Side-chain changes in a minibinder for a DUF4188 protein

The target is a DUF4188 domain-containing protein from Nocardioidaceae.

Target sequence: MAMSTTSTSTTAGPPAYRGAADAAPSGVRGGALSADVGEDEVVLFVIGMRVNRLRRVRSWTYVARQMPAMLRELAALPDSPLLAFRSWWSGRDVMVTQVWRSAEELGRFARDQDHPHATAWREFNRRIAASADVGIWHETYVVRADQVESLYGNMPPIGLGAAYGLVPAGTRRATAAVRRVHGAAGDHALGQLD

Starting binder sequence: DDPLTLEALKTGLSIFKDSHKTFKEAGDKEVADMYKSSVDELEEAIKKAEKGEDYDEEKIKQIVQFAAYALFETEFFKFYTQ

Folding the sequences together gives this model.
């Protein structure tokens, strides 16, 4: 094979994020990366519960079981519209961030009365309405791809990175939202963080 | 207002024992060790509560609060491994 003229040079770019001694623990992607969100809408759904009364164990254990049950049904679909999720906690709160393929599919799932979770969801809502033992909330964001900015420095894939994959920060798709958020010199904003 | 009850302590313990066993059997030592720590703390607190002795209520309240997350995580994990 003749010398490859497609050999890339990365010598002029800003330093990537590096773990200590350039070794990255298992699962961590070294360097500065961004989610490859493409050109379609990004749908983020955030849902949470709060244990308002710890002594009301039946109330909060019921809710804590129902939330993953609904995710299990989604995860079992062959071409699931749920692209990624991650659970979080702080104090009395459990929260799940979810990346969905489309707002239409999210809405269809939420309204579908034929899933086994629909009966459990109606009971869940009735229990929430009956007392202040447990709080629940959710927020839905439908965002054009060009309004999305992301940066992952020495991270495993999470959030949009898990949903869409990771590319070097500074790739054209990764920099479009940076230019709009940071002004005329958008491409340097990711480099400055490096 | 929202005192820790023995029922809440025992509920949290049962949850963390199941979580510890689940992730230990899955080979996830880091997560299993985290839940084992919660088991140990609640076992000690329950022993003290049953004897009428004092325990660190704010610390234990935080651990019981964490049980809601542990239940969520463990129930979800079992779905993917069964």
């Amino acid at each position: 094979m003749a010398m490859s003229t497609t050999s890339t040079s990365t010598t002029a770019g800003p330093p990537a994020y590096r773990g200590a001694a350039d070794a990255a623990p298992s699962g961590v992607r070294g360097g500065a990366l961004s989610a490859d969100v493409g050109e379609d809408e990004v749908v983020l759904f955030v849902i949470g519960m709060r244990v308002n009364r710890l002594r009301r164990v039946r109330s909060w254990t019921y809710v804590a079981r129902q939330m993953p049950a609904m995710l299990r049904e989604l995860a079992a679909l062959p071409d699931s519209p749920l692209l990624a999720f991650r659970s979080w906690w702080s104090g009395r709160d459990v929260m799940v961030t979810q990346v969905w393929r489309s707002a239409e599919e999210l809405g269809r799932f939420a309204r579908d009365q034929d899933h086994p979770h629909a009966t459990a969801w109606r009971e869940f809502n009735r229990r929430i309405a009956a007392s202040a033992d447990v709080g629940i909330w959710h927020e839905t964001y439908v965002v054009r791809a060009d309004q999305v900015e992301s940066l992952y420095g020495n991270m495993p894939p999470i959030g949009l990175g898990a949903a869409y994959g990771l590319v070097p920060a500074g790739t054209r798709r990764a920099t479009a939202a940076v230019r709009r958020v940071h002004g005329a010199a958008g491409d340097h904003a990711l480099g400055q963080l490096d | 207002d929202d005192p820790l009850t023995l029922e809440a302590l025992k509920t949290g313990l049962s949850i963390f024992k199941d979580s510890h066993k689940t992730f230990k059997e899955a080979g996830d030592k880091e997560v299993a060790d985290m839940y084992k720590s919660s088991v140990d703390e609640l076992e000690e607190a329950i022993k003290k509560a049953e004897k009428g002795e004092d325990y660190d209520e704010e610390k234990i309240k935080q651990i019981v609060q964490f049980a809601a997350y542990a239940l969520f995580e463990t129930e979800f994990f079992k779905f993917y491994t069964q």

Every structure and every effect on binding described here is a computational prediction, not a measurement.

Q: Binder Phe72, on helix 3, rests against target Met67, Pro68, Ser87, Val94 and Val96. What happens on changing phenylalanine 72 to methionine?

A: The change is computed to be favorable, and the variant becomes the parent sequence, on which the next step builds. Met72 keeps these partners except Ser87, which now forms a hydrogen bond with binder Glu73, while binder Phe76 gains contact with target Met67. A flexible, nonpolar chain may fit this largely hydrophobic patch better than a rigid ring, letting its neighbors settle.

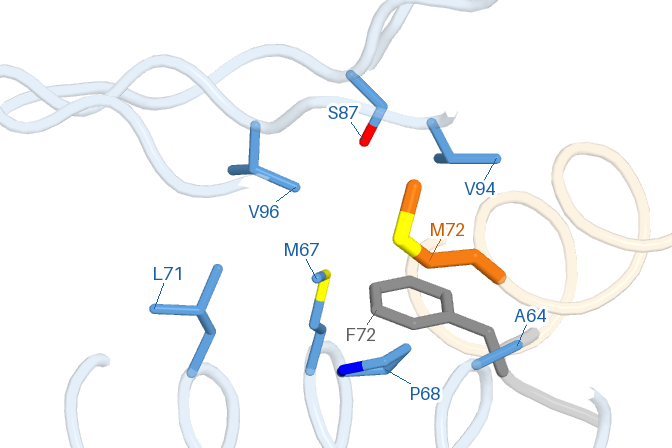
Phenylalanine 72 to methionine, with the old side chain in gray, the new one in orange, and target residues including Met67, Pro68, Val94 and Val96 in blue. Dashes in these pictures mark polar contacts in a single prediction; the text goes by what most predictions agree on, which may be fewer bonds.

Q: Binder Tyr69 lies against the target's strand residues Ser87, Trp88, Trp89 and Val94. How does tyrosine 69 to phenylalanine fare?

A: It comes out about level in the prediction, so the parent sequence stays. The binder shifts position, but the ring touches the same residues, suggesting that the hydroxyl adds little.

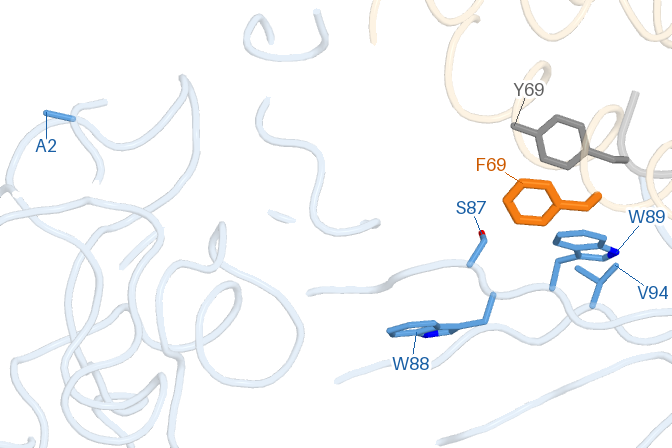
Tyrosine 69 to phenylalanine, beside target Ser87, Trp88, Trp89 and Val94.

Q: Binder Gln62 only grazes target Trp89, and binder Ala68 sits against target Trp60. What follows from changing glutamine 62 to valine together with alanine 68 to tryptophan?

A: The pair comes out behind in the prediction and is dropped. Val62 still only grazes Trp89, while Trp68 reaches target Met49, Val51, Trp60, Val63, Ala64 and Val94 and hydrogen bonds to the Arg92 backbone. The binder moves, however. Although it gains some contacts elsewhere, its Lys61 leaves target Leu54, its Met72 leaves target Val96, and its Gln65 loses a hydrogen bond to target Arg92. The bulky indole may push the helix out of place, but this step does not separate the two changes.

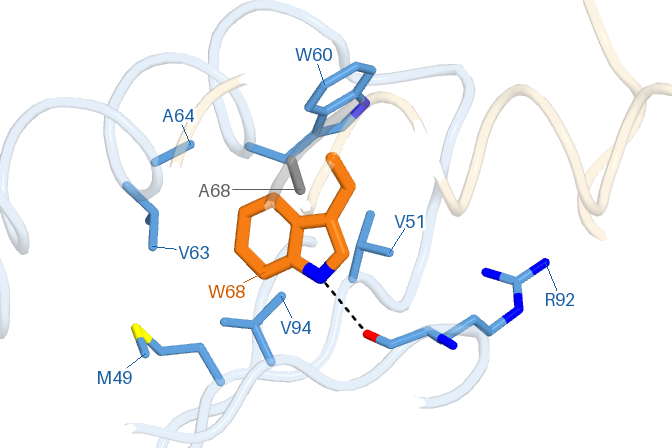
Alanine 68 to tryptophan, among target Met49, Val51, Trp60, Val63, Ala64, Arg92 and Val94.

Q: Binder Gln65 touches target Leu54, Gly91 and Arg92, all in loops, and hydrogen bonds to Arg92. What does glutamine 65 to tyrosine do?

A: This variant comes out ahead in the prediction and becomes the parent sequence. Tyr65 keeps those contacts, including the hydrogen bond, and extends to target Val51. Binder Val64 also meets target Leu54, though binder Asp2 loses its salt bridge to target Arg92. The ring probably covers the nonpolar surface of Val51 and Leu54 better than an amide can.

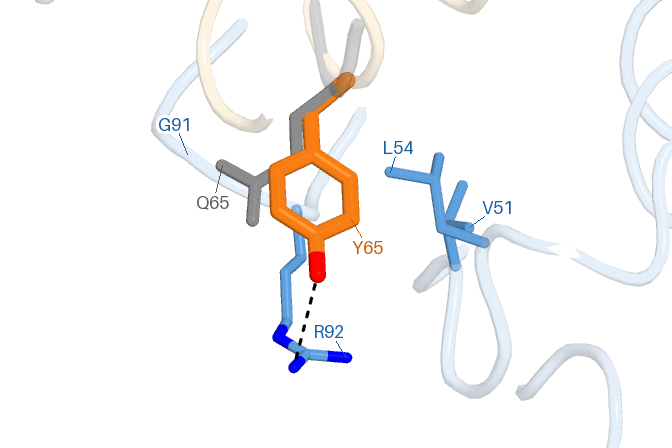
Glutamine 65 to tyrosine, with target Val51, Leu54, Gly91 and Arg92.

Q: Near the end of helix 3, binder Phe79 leans on target Arg72. What is the effect of changing phenylalanine 79 to glutamate?

A: The change is computed to be neutral and is not kept. Glu79 stays against Arg72 and forms a salt bridge with it. The cost of drawing both charges away from water may offset their attraction.

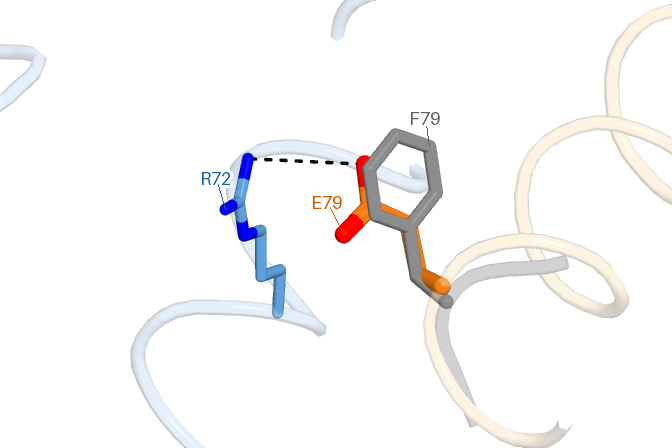
Phenylalanine 79 to glutamate, next to target Arg72.

Q: With Tyr65 now in the binder, its Tyr69 still touches target Ser87, Trp88, Trp89 and Val94. How does tyrosine 69 to phenylalanine do in this setting?

A: The prediction is about even, leaving the parent sequence as it is. Phe69 has the same partners, which again points to the ring as the useful part.

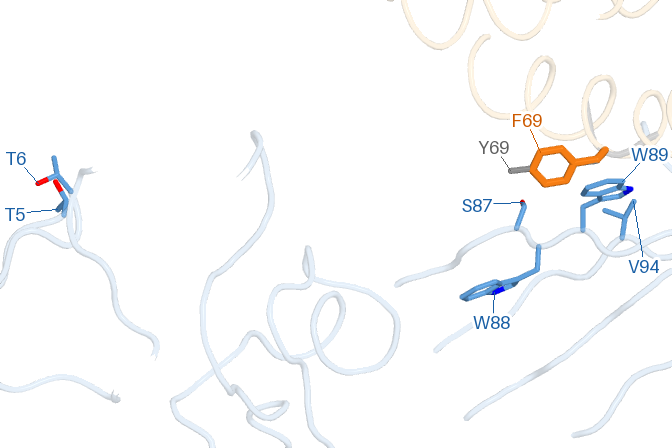
Tyrosine 69 to phenylalanine, with target Thr5, Thr6, Ser87, Trp88, Trp89 and Val94.

Q: Binder Val31, on helix 2, has no consistent contact with the target, while binder Phe76 touches target Met67, Pro68, Leu71, Phe85 and Val96. What comes of changing valine 31 to lysine and phenylalanine 76 to isoleucine?

A: Together they are computed to be favorable, and both enter the parent sequence. Lys31 hydrogen bonds to the backbone of target Thr5. Ile76 keeps Pro68, Leu71 and Phe85 but gives up Met67 and Val96. Elsewhere, binder Ala67 meets target Trp60, and binder Glu75 leaves target Pro68. The gain could reflect the new hydrogen bond, an easier fit for the smaller hydrophobic side chain, or both.

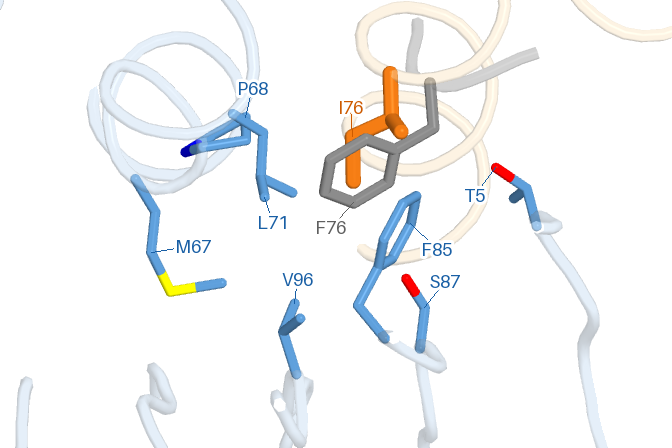
Phenylalanine 76 to isoleucine, near target Met67, Pro68, Leu71, Phe85 and Val96.

Q: The ring of binder Tyr69 spans target Ser87, Trp88, Trp89 and Val94. What about changing tyrosine 69 to valine?

A: Valine is computed to be unfavorable, so tyrosine stays. Val69 touches Trp89 and Val94 but misses Ser87 and Trp88, and binder Phe79 loses contact with target Pro68. Since phenylalanine is tolerated here, the likely need is a broad ring that covers the strand surface.

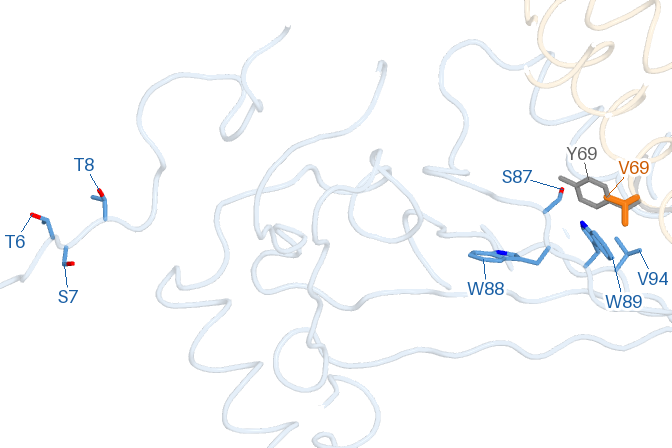
Tyrosine 69 to valine, beside target Ser87, Trp88, Trp89 and Val94.

Q: Binder Tyr65 contacts target Val51, Leu54, Gly91 and Arg92, with a hydrogen bond to the arginine. Where does tyrosine 65 to asparagine land?

A: It comes out behind the parent sequence in the prediction and is set aside. Asn65 retains Leu54, Gly91 and Arg92 but loses both Val51 and the hydrogen bond. The small amide seems too short to span this site.

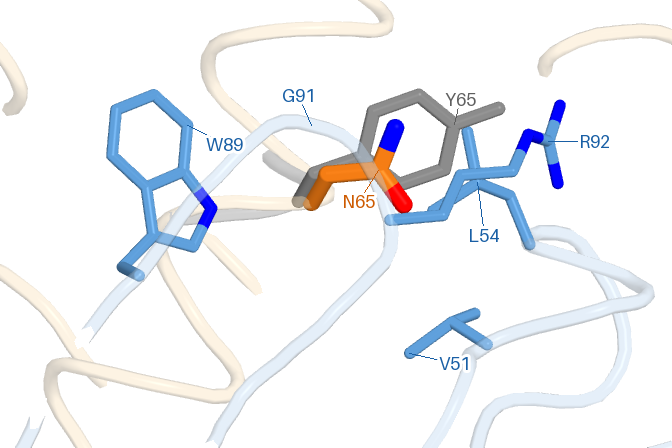
Tyrosine 65 to asparagine, with target Val51, Leu54, Trp89, Gly91 and Arg92.

Q: Binder Tyr69 covers target Ser87, Trp88, Trp89 and Val94, and binder Tyr80 touches target Ala75 and Phe85. What if one step changes tyrosine 69 to phenylalanine and tyrosine 80 to methionine?

A: The computed result is much the same, and neither change is carried forward. Phe69 holds its partners, Met80 merely brushes Phe85, and binder Glu75 regains target Pro68. The packing at position 80 appears dispensable, although paired changes can mask each other.

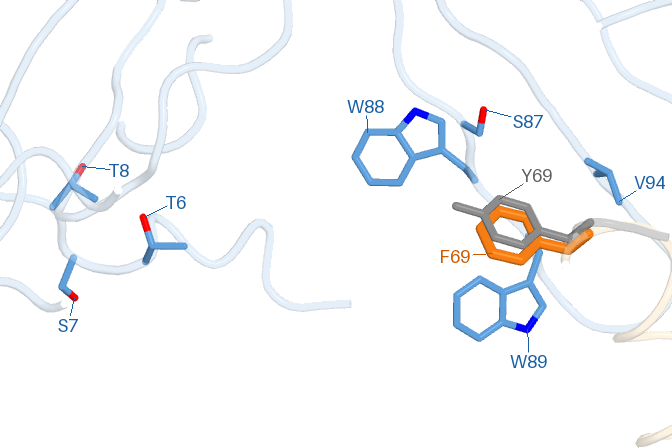
Tyrosine 69 to phenylalanine, shown with target Ser87, Trp88, Trp89 and Val94.

Q: Binder Asp2, in a loop, touches target Arg53 and Leu54 and hydrogen bonds to the Leu54 backbone. In the current parent sequence it again has a salt bridge to target Arg92. How does aspartate 2 to methionine turn out?

A: It draws level in the prediction, and aspartate remains. Met2 gives up those interactions and only skims target Arg55, while binder Leu4 picks up target Leu54. That contact may compensate, or polar interactions at a probably mobile chain end may be worth little.

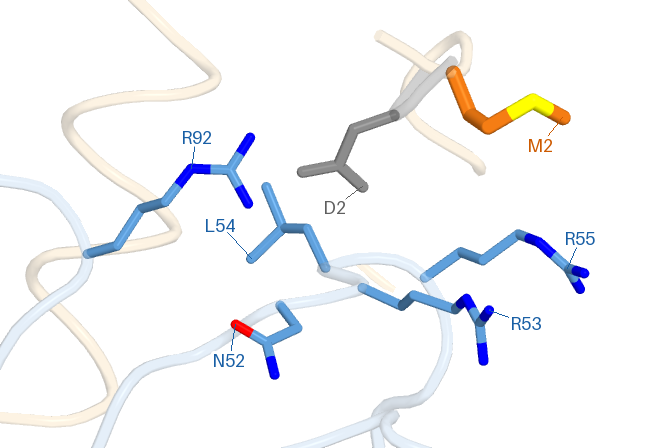
Aspartate 2 to methionine, near target Asn52, Arg53, Leu54, Arg55 and Arg92.

Q: Binder Phe79 now lies along target Pro68, Leu71 and Arg72. What results from changing phenylalanine 79 to methionine?

A: The prediction hardly moves, so the parent sequence stands. Met79 reaches the same residues, suggesting that this stretch of target helix does not require an aromatic partner.

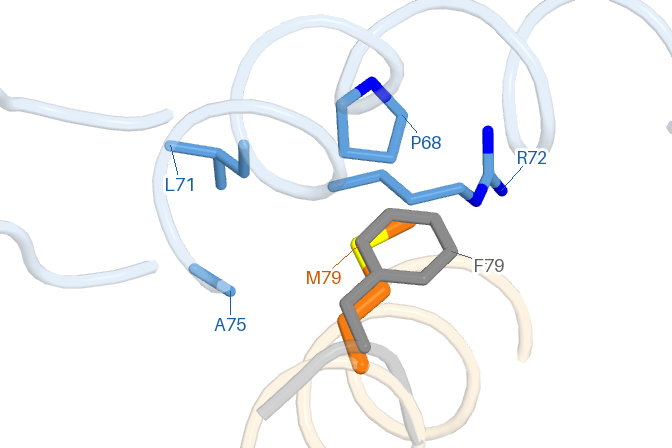
Phenylalanine 79 to methionine, along target Pro68, Leu71, Arg72 and Ala75.

Q: Binder Tyr80 rests on target Ala75 and Phe85. What does tyrosine 80 to methionine do on its own?

A: It is computed to be neutral and is not adopted. Met80 makes no lasting contact with the target, while binder Glu75 meets target Pro68. The tyrosine's contacts therefore seem to contribute little.

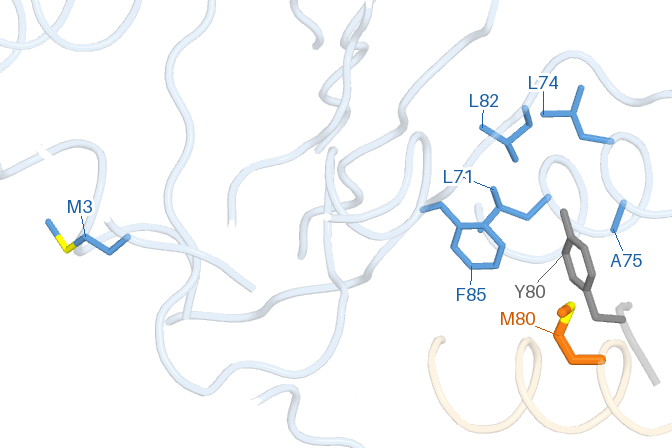
Tyrosine 80 to methionine, near target Leu71, Ala75, Leu82 and Phe85.

Q: Binder Val64 sits against target Leu54, and binder Glu73 lightly touches target Thr5 and Thr6. What happens on changing valine 64 to lysine and glutamate 73 to isoleucine?

A: The variant comes out far behind in the prediction and is discarded. It cannot be placed reliably on the target, so there are no new contacts to explain the result. A charge beside Leu54 could be costly, as could losing the polar side chain at binder position 73, but neither change can be singled out.

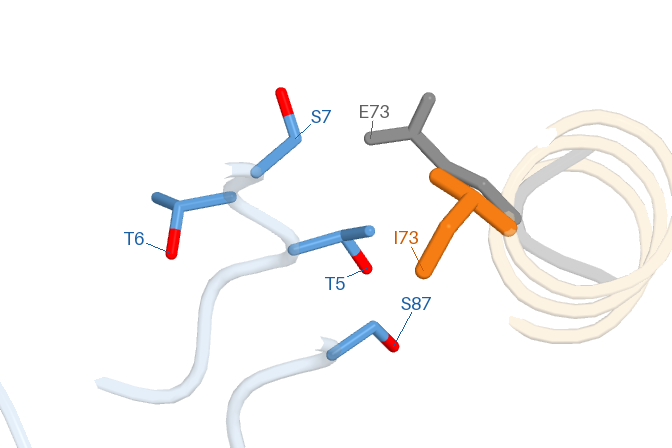
Glutamate 73 to isoleucine, with the variant overlaid on the parent's pose near target Thr5, Thr6, Ser7 and Ser87.

Q: Binder Tyr80 still meets target Ala75 and Phe85. How does tyrosine 80 to isoleucine compare?

A: The two are about even in the prediction, and tyrosine is retained. Ile80 makes only glancing contact with Phe85, which fits the view that this position is peripheral.

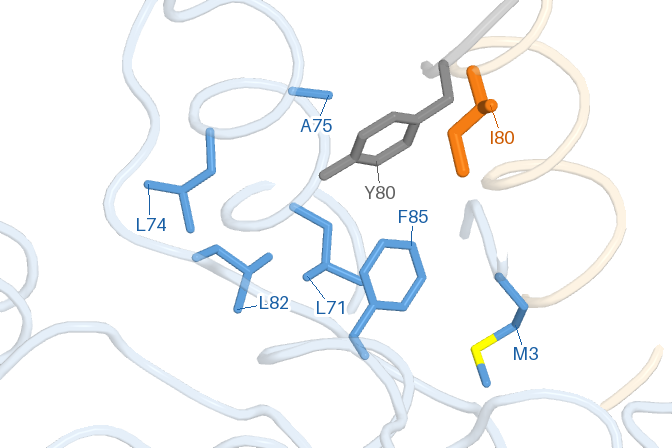
Tyrosine 80 to isoleucine, with target Leu71, Ala75, Leu82 and Phe85.

Q: Binder Tyr65 touches target Val51, Leu54, Gly91 and its hydrogen bond partner Arg92, while binder Phe79 touches target Pro68, Leu71 and Arg72. What follows from changing tyrosine 65 to tryptophan and phenylalanine 79 to leucine?

A: The pair is computed to be neutral, and the parent sequence is unchanged. Trp65 keeps the same neighbors without the hydrogen bond, and Leu79 keeps Leu71 and Arg72 but loses Pro68. Aromatic coverage at position 65 may matter more than the hydrogen bond, though the two changes could offset each other.

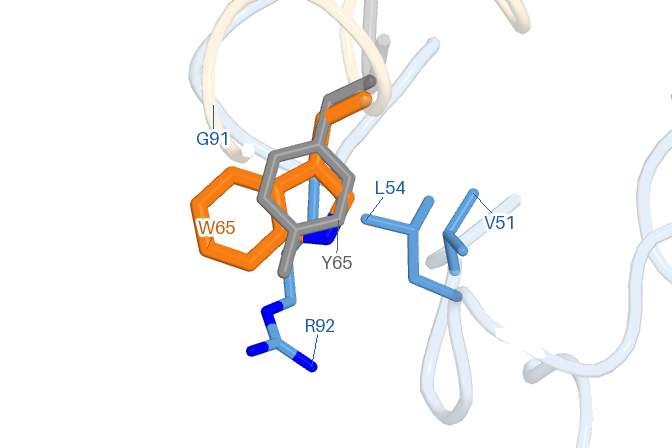
Tyrosine 65 to tryptophan, among target Val51, Leu54, Gly91 and Arg92.

The best design overall carries valine 31 to lysine, glutamine 65 to tyrosine, phenylalanine 72 to methionine and phenylalanine 76 to isoleucine. It comes out far ahead of the start in the prediction, and its interface is modelled with confidence.

Final binder sequence: DDPLTLEALKTGLSIFKDSHKTFKEAGDKEKADMYKSSVDELEEAIKKAEKGEDYDEEKIKQIVYFAAYALMETEIFKFYTQ

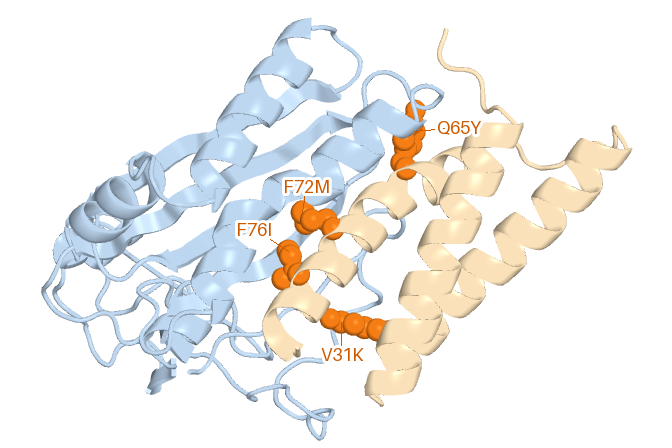
The whole final complex, with the target in pale blue, the binder in pale orange, and side chains that differ from the start as orange spheres.

Against this target, the predictions favor a largely hydrophobic face on binder helix 3, with side chains sized to each site. Position 65 does best with a large aromatic residue that reaches target Val51 as well as Leu54 and Arg92. Position 69 calls for a ring, tyrosine or phenylalanine, across target Ser87, Trp88, Trp89 and Val94. At position 72, flexible methionine is preferred to phenylalanine against target Met67, Pro68, Val94 and Val96. Binder Ile76, against target Pro68, Leu71 and Phe85, is favored jointly with binder Lys31, which reaches the backbone of target Thr5.

Binder positions 2, 79 and 80 tolerate the substitutions tried, and even a new salt bridge from position 79 brings no computed gain. The predictions argue against short side chains such as asparagine at 65 or valine at 69, against tryptophan at 68 combined with valine at 62, and most strongly against lysine at 64 combined with isoleucine at 73.